# A nanobody against a phage tail assembly protein

Our target was a phage tail assembly protein from Moraxellaceae. The site was mostly helical, a hydrophobic surface interspersed with charged side chains. Everything said here about structures and binding comes from computational prediction, not measurement.

Target sequence: MSKDNQTQELPAATVQNPDLETVTLDTPIVRGDTVISQITIRKPKAGSLRGLSLTDVLKLEFDAIAKLVPRVASPVLVEHDLADMDLADFTKVATAVVGFFASPAERAKAKANLESQSA

Starting nanobody: QVQLVESGGGSVQPGGSLRLSCVVSGYTSNIFYMGWFRQVPGKGLEWVSGIFLRAGFTYYADSVKGRFTISQDNAKNTVYLQMNSLKPEDTAMYYCAAKTLSSFSRGGFDYWGKGTQVTVSS

The predicted pose of the binder on its target:
């Protein structure tokens, strides 16, 4: 009997990570045989904004968002993926990434607001 | 089709307050972000504040953070800019602007108001 106790500390998947935001795409990205239906956005750090204007990001300039998202997205995305994205999905991705510049309390309220509107 | 109408501008002394309103009329269902901009004659347009209408996130330029508050009243299709502790450098024509899903990939804002003047002087 090998025990499986060495995996007890593993499933971080059961813990909400405040530095991550997952976006489900209504129109998945198809890349060869791969289908991407979810994108996880990490909280941007100062280095994530290198060469970008925070003002352009906060006013949702497309080029700024399209450059920022690939720096913080998983699975890996490129600017072309964002340019071809369904506009409603792109708005969800943009909201997720820009939402990290809001306070944790504001983000929690936004989540409740968006869930109540999508009924 | 969509019209934005600003109001609430005027003259106040330094340290005073004003509340700007931006009433949105016409076909509004695809607007997801609204911003306030200002322009001093002879200078470029400066972004002041923005709000995501669904999520409710609010953002501010560093020059106004802590003094200005953007908010919305969805029932009235209105966005507000509460301006407190006004300074002479806040003197400008103030514009509201709306970004729709169709313009997002092109950048910029689809609709602009005609502006309302704010003058802060002793």
């Amino acid at each position: 009997m090998s025990k499986d106790n060495q995996t007890q500390e593993l499933p971080a998947a059961t813990v909400q990570n405040p530095d991550l935001e997952t976006v489900t795409l209504d129109t998945p990205i198809v890349r060869g045989d791969t289908v991407i239906s979810q994108i996880t956005i990490r909280k941007p750090k100062a280095g994530s904004l290198r060469g970008l204007s925070l003002t352009d990001v906060l006013k949702l300039e497309f080029d700024a968002i399209a450059k920022l998202v690939p720096r913080v997205a998983s699975p890996v995305l490129v600017e072309h993926d964002l340019a071809d994205m369904d506009l409603a999905d792109f708005t969800k991705v943009a909201t997720a990434v820009v939402g990290f510049f809001a306070s944790p309390a504001e983000r929690a309220k936004a989540k409740a607001n968006l869930e109540s509107q999508s009924a | 089709q969509v019209q934005l109408v600003e109001s609430g501008g005027g003259s106040v002394q330094p340290g005073g307050s004003l509340r700007l309103s931006c009433v949105v009329s016409g076909y509004t269902s695809n607007i997801f972000y609204m911003g306030w901009f200002r322009q001093v004659p002879g200078k470029g347009l400066e972004w002041v504040s923005g709000i995501f209408l669904r999520a409710g996130f609010t953002y501010y330029a560093d020059s106004v953070k802590g003094r200005f508050t953007i908010s919305q009243d969805n029932a009235k299709n209105t966005v507000y800019l509460q301006m407190n502790s006004l300074k002479p450098e806040d003197t400008a024509m103030y514009y509201c602007a709306a970004k729709t899903l169709s313009s997002f990939s092109r950048g910029g804002f689809d609709y602009w108001g005609k502006g309302t003047q704010v003058t802060v002087s002793s």

Numbering runs sequentially along each chain, not by an antibody scheme. Each mutant was built on, and compared with, the best design so far, which I'll call the parent sequence.

## Aromatic side chains across the binding loops

We begin with Y59R in CDR2, which was predicted to impair binding severely. The binder's Tyr59 had rested against target Leu58, Val98, Phe101 and Ala102 and hydrogen-bonded to the Val98 backbone. With arginine, the complex could not be modelled reliably, perhaps because a flexible, charged chain suits that greasy patch poorly.

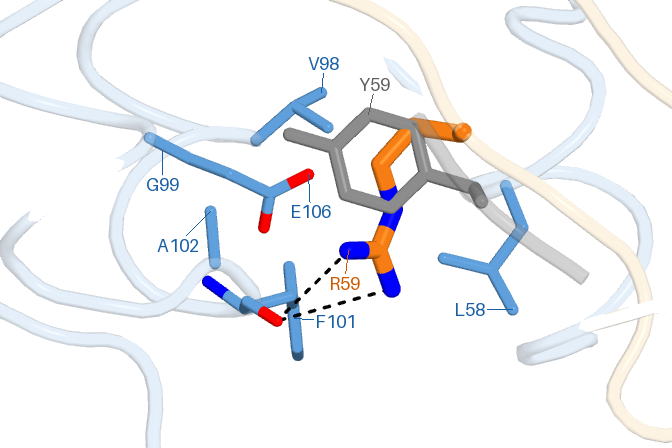
Y59R beside target Leu58, Val98, Phe101 and Ala102, with the old side chain gray, the new one orange and target residues blue. Only one of the repeated predictions is pictured each time, with dashes for its possible hydrogen bonds; the text goes by what most predictions agree on, which may be fewer bonds.

With Y33E+S105F, the modelled interaction got far weaker. Tyr33 in CDR1 had hydrogen-bonded to the target's Leu58 backbone and lain against its Lys59 and Leu60, while Ser105 in CDR3 met target Phe62. No trustworthy arrangement emerged for the mutant. Losing the tyrosine ring is a plausible cause, but we can't separate the two mutations.

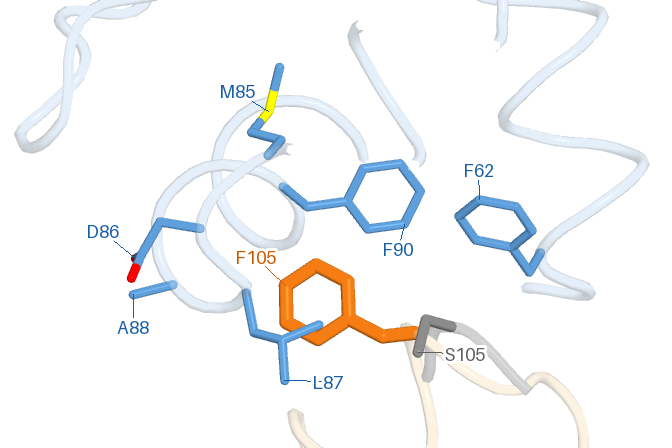
S105F laid onto the earlier design's pose, near target Phe62, Leu87 and Phe90.

F52L+F57I left predicted binding essentially unchanged. In CDR2, Phe52 had pressed against target Leu60, Thr95 and Val98, which leucine only grazed. Its neighbor Phe57 had spanned target residues from Thr95 to Ala110, whereas isoleucine kept just Ala110. Those losses apparently cost little, but the parent sequence stayed.

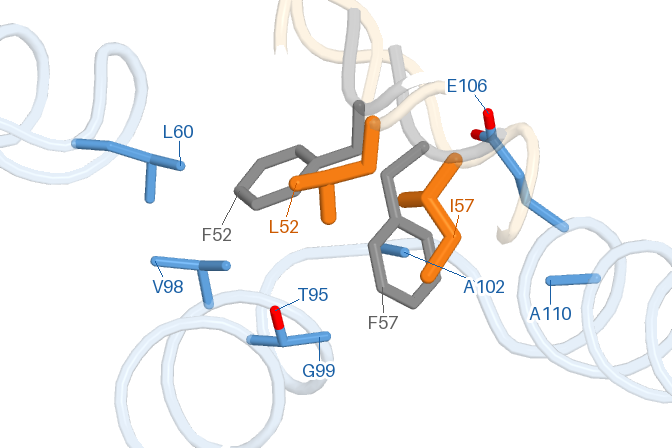
F52L+F57I with target Leu60, Thr95, Val98 and Ala110.

## The hydrophobic patches facing CDR3 and CDR2

F104L+S105R was predicted to improve binding and became the parent sequence. In CDR3, Phe104 had contacted target Leu60, Phe90 and Ala94; leucine met Leu87 and Phe90. The binder's Arg105 kept serine's contact with target Phe62, added Leu87, and hydrogen-bonded to the backbones of Ala83 and Met85. Arginine's long stem can lie along hydrophobic residues while its tip reaches carbonyls, although either mutation may have contributed.

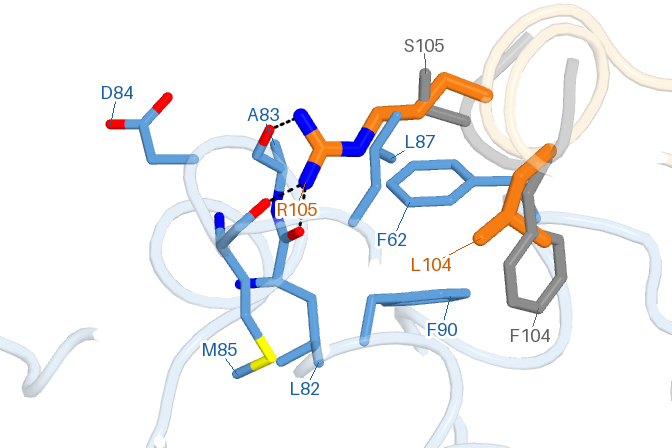
F104L+S105R among target Phe62, Ala83, Met85, Leu87 and Phe90.

Y59D was predicted to destabilize the complex greatly. Where tyrosine had supplied packing and a hydrogen bond at target Val98, aspartate gave no dependable binding geometry. Both charges had now fared badly here, suggesting a need for an uncharged, bulky side chain.

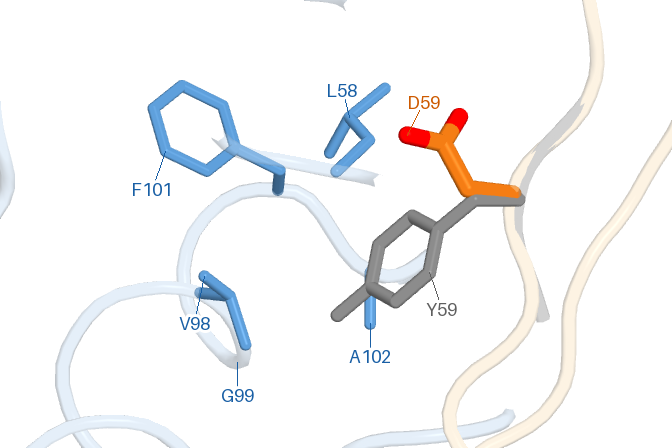
Y59D laid onto the earlier design's pose, beside target Leu58, Val98 and Phe101.

Back in CDR3, R105Y sharply diminished predicted binding. The nanobody could no longer be placed with confidence. Tyrosine presumably couldn't reproduce arginine's hydrogen bonds to target Ala83 and Met85. Since serine had been tolerated here earlier, the ring's rigid bulk may also have mattered.

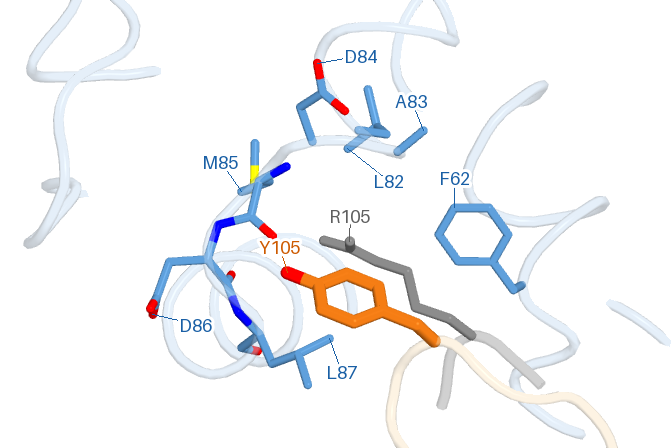
R105Y laid onto the earlier design's pose, near target Phe62, Ala83 and Met85.

## Around the target's Leu60, Thr91 and Thr95

The modelled interaction got stronger with A55L, which was carried forward. In this background, both alanine and leucine at this CDR2 position only brushed target Thr95 and Ala110. Elsewhere, binder Leu101 and Leu104 gained contact with target Thr91, while binder Phe57 lost target Thr95 and binder Leu104 lost target Leu87. These shifts don't clearly explain the gain.

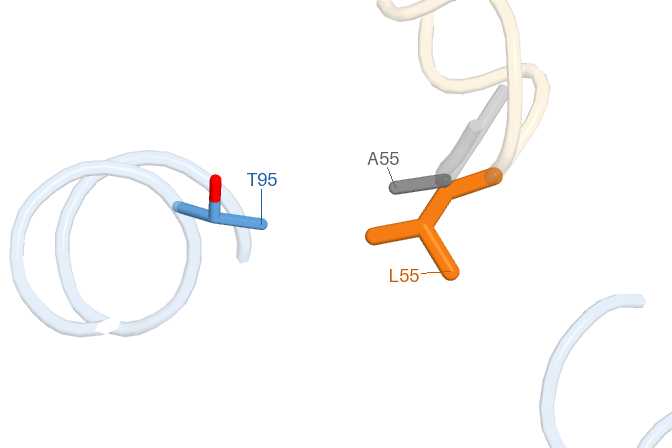
A55L beside target Thr95.

Next came L101K in CDR3, which was predicted to boost binding and joined the parent sequence. Leucine had touched target Thr91; lysine touched Ala88 as well. Lysine may suit this spot because its carbon chain can pack while its charged end stays in water.

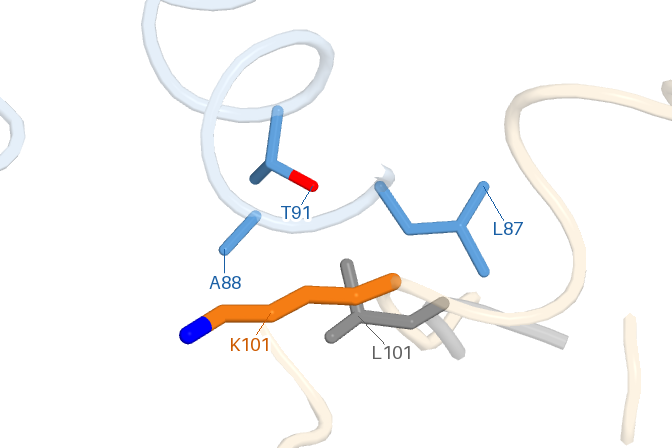
L101K with target Leu87, Ala88 and Thr91.

In CDR1, F32Q was predicted to impair binding and was dropped. Phenylalanine had sat against target Leu60 and Thr91, but glutamine scarcely reached Thr91. Binder Phe52 and Lys101 also lost their respective contacts with target Thr95 and Thr91. New CDR3 contacts with target Lys59, Leu60 and Glu61 apparently didn't compensate.

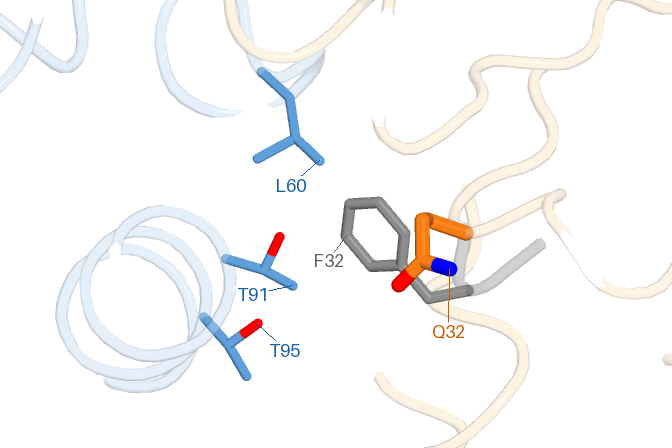
F32Q near target Leu60, Thr91 and Thr95.

K99I made no appreciable difference to the modelled interaction, so lysine remained. Either side chain at this CDR3 position leaned on target Leu60, suggesting that a hydrocarbon chain was enough for that contact.

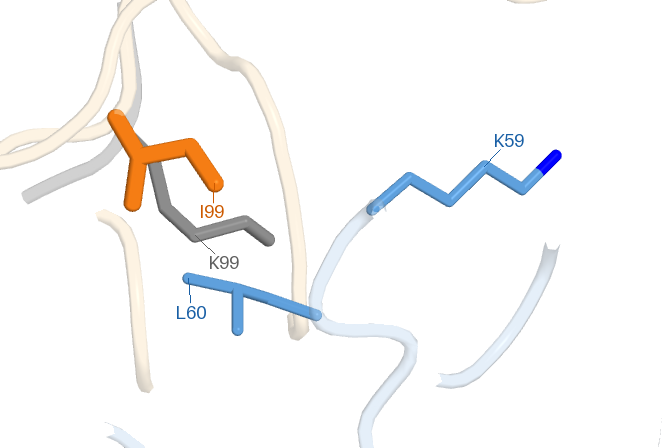
K99I beside target Lys59 and Leu60.

F32Q+F52L was predicted to stabilize the complex, and both mutations entered the parent sequence. The two rings had packed against target Leu60 and nearby residues; now glutamine merely skimmed Thr91, and leucine skimmed Leu60, Thr95 and Val98. Binder Lys101 lost target Thr91, and binder Arg105 lost target Leu87. However, target Glu61 gained a salt bridge to binder Lys99 and a hydrogen bond to the binder's Gly108 backbone, while framework Phe37 met target Lys59.

Remember that F32Q alone had weakened predicted binding in this same parent sequence. Adding F52L reversed that, perhaps because removing both rings let the nanobody settle differently.

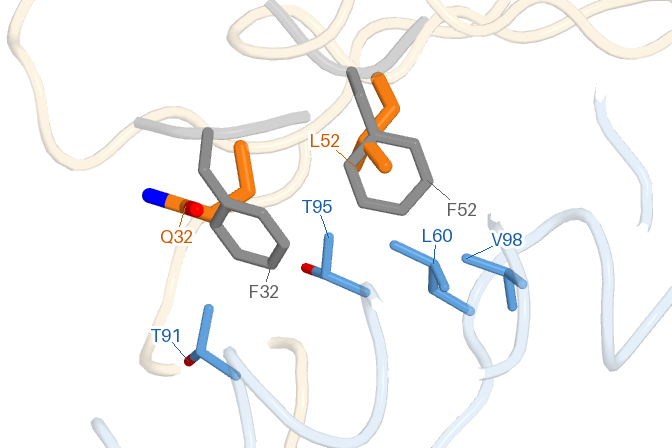
F32Q+F52L with target Leu60, Thr91, Thr95 and Val98.

## Near the target's Leu87, Glu61 and Glu106

Predicted binding held steady with S102E, which wasn't kept. Serine and glutamate at this CDR3 position both made only glancing contact with target Leu87. Binder Arg105 regained its packing on that leucine, without evident benefit.

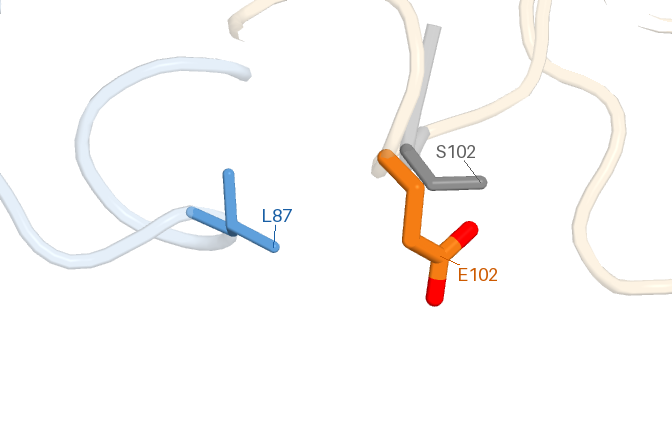
S102E beside target Leu87.

G56R+G107S left the modelled interaction about as strong as before, and the parent sequence stood. In CDR2, Arg56 hardly engaged target Glu106, much like the glycine it replaced. In CDR3, Ser107 turned a marginal contact with target Glu61 into a hydrogen bond, but binder Lys99 lost its salt bridge there, possibly an even trade.

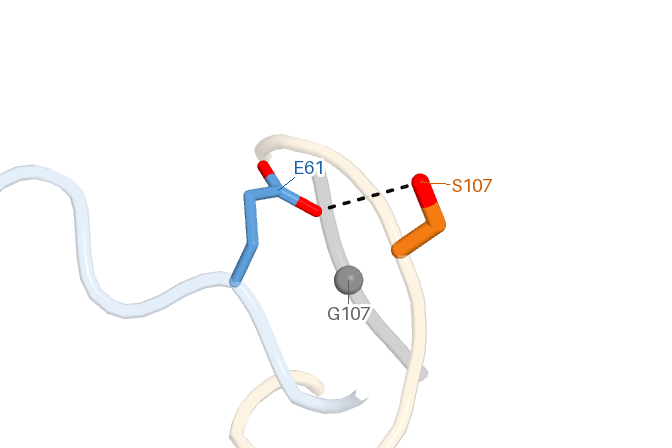
G107S beside target Glu61.

Y59R, tried on the updated parent sequence, was again predicted to diminish binding drastically. Tyrosine had still contacted target Leu58, Phe101 and Ala102 and bonded to the Val98 backbone; arginine yielded no credible complex. Changes elsewhere hadn't made that substitution tolerable.

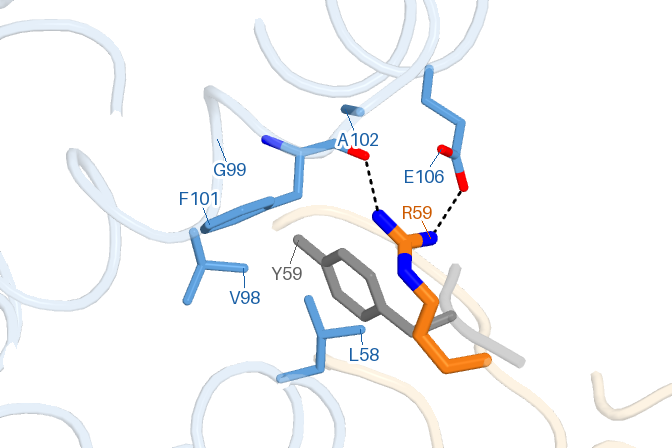
Y59R among target Leu58, Val98, Phe101 and Ala102.

The CDR2 pair L55Y+T58H made the modelled interaction weaker and was set aside. Tyrosine kept leucine's contact with target Ala110 and added Thr95, which binder Leu52 now met too. Histidine preserved threonine's packing and hydrogen bonds with target Glu106. The contacts therefore don't explain the decline, and neither mutation can be singled out.

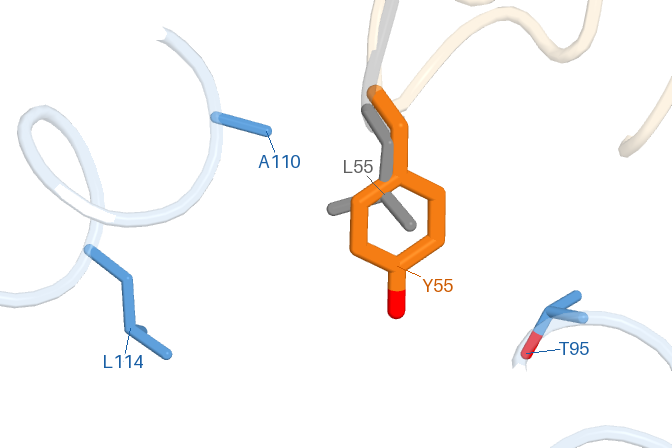
L55Y near target Thr95, Ala110 and Leu114.

T58N was predicted to destabilize the complex substantially. Binder Thr58 had hydrogen-bonded to target Glu106 through both backbone and side chain. Asparagine stayed in contact but made neither bond, and binder Leu55 lost target Ala110, although binder Arg105 gained packing on target Ala83. Polarity alone seemed insufficient, probably because those bonds need a particular geometry.

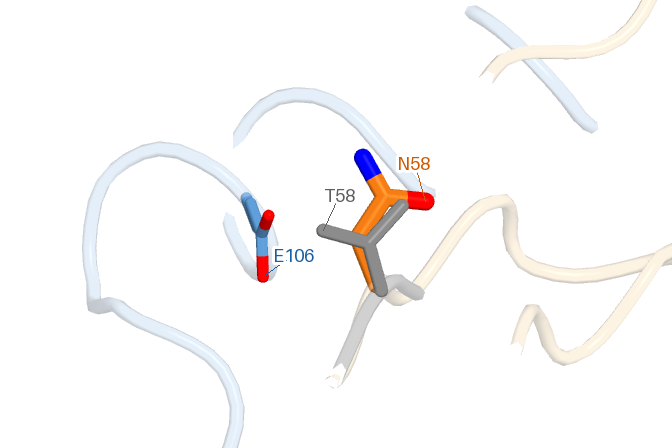
T58N beside target Glu106.

## The interface as a whole

The best design was the parent sequence reached with F32Q+F52L. It carried F32Q+F52L+A55L+L101K+F104L+S105R, and its confidently modelled interaction was far stronger than that of the starting nanobody.

Final sequence: QVQLVESGGGSVQPGGSLRLSCVVSGYTSNIQYMGWFRQVPGKGLEWVSGILLRLGFTYYADSVKGRFTISQDNAKNTVYLQMNSLKPEDTAMYYCAAKTKSSLRRGGFDYWGKGTQVTVSS

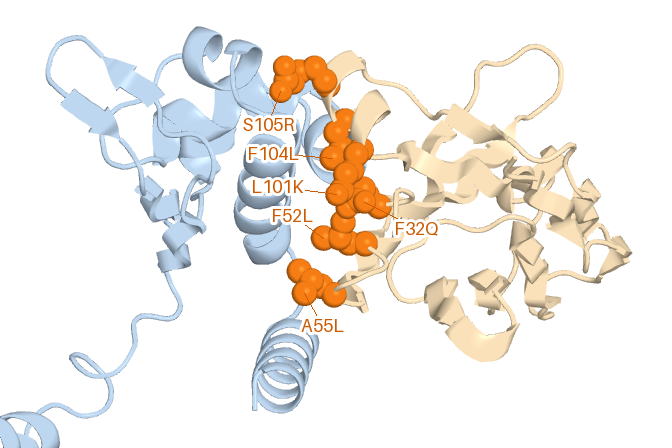
The whole final complex, with the target pale blue, the binder pale orange and side chains that differ from the start as orange spheres.

So what did this target want? In CDR2, the predictions favored Tyr59, combining hydrophobic packing with a bond to the target's Val98 backbone, and Thr58, hydrogen-bonding to target Glu106. In CDR3, they favored Leu104 against target Leu60, Phe90 and Thr91, together with Arg105 reaching the target backbone at Ala83 and Met85. They also preferred leucine at binder position 55, lysine at 101, and the smaller Gln32 and Leu52 as a pair.

Around these, binder Tyr33, Phe37 and Trp47 supplied aromatic packing near target Lys59. Binder Phe57 covered the surface around target Glu106, and binder Lys99 paired with target Glu61, though isoleucine had been tolerated at each position in earlier backgrounds.

The predictions argued against a charge at binder position 59, tyrosine at 105, asparagine at 58, and F32Q without F52L, as well as the combinations Y33E+S105F and L55Y+T58H. Overall, they favored hydrophobic packing joined to well-placed hydrogen bonds, several of them to the target's backbone.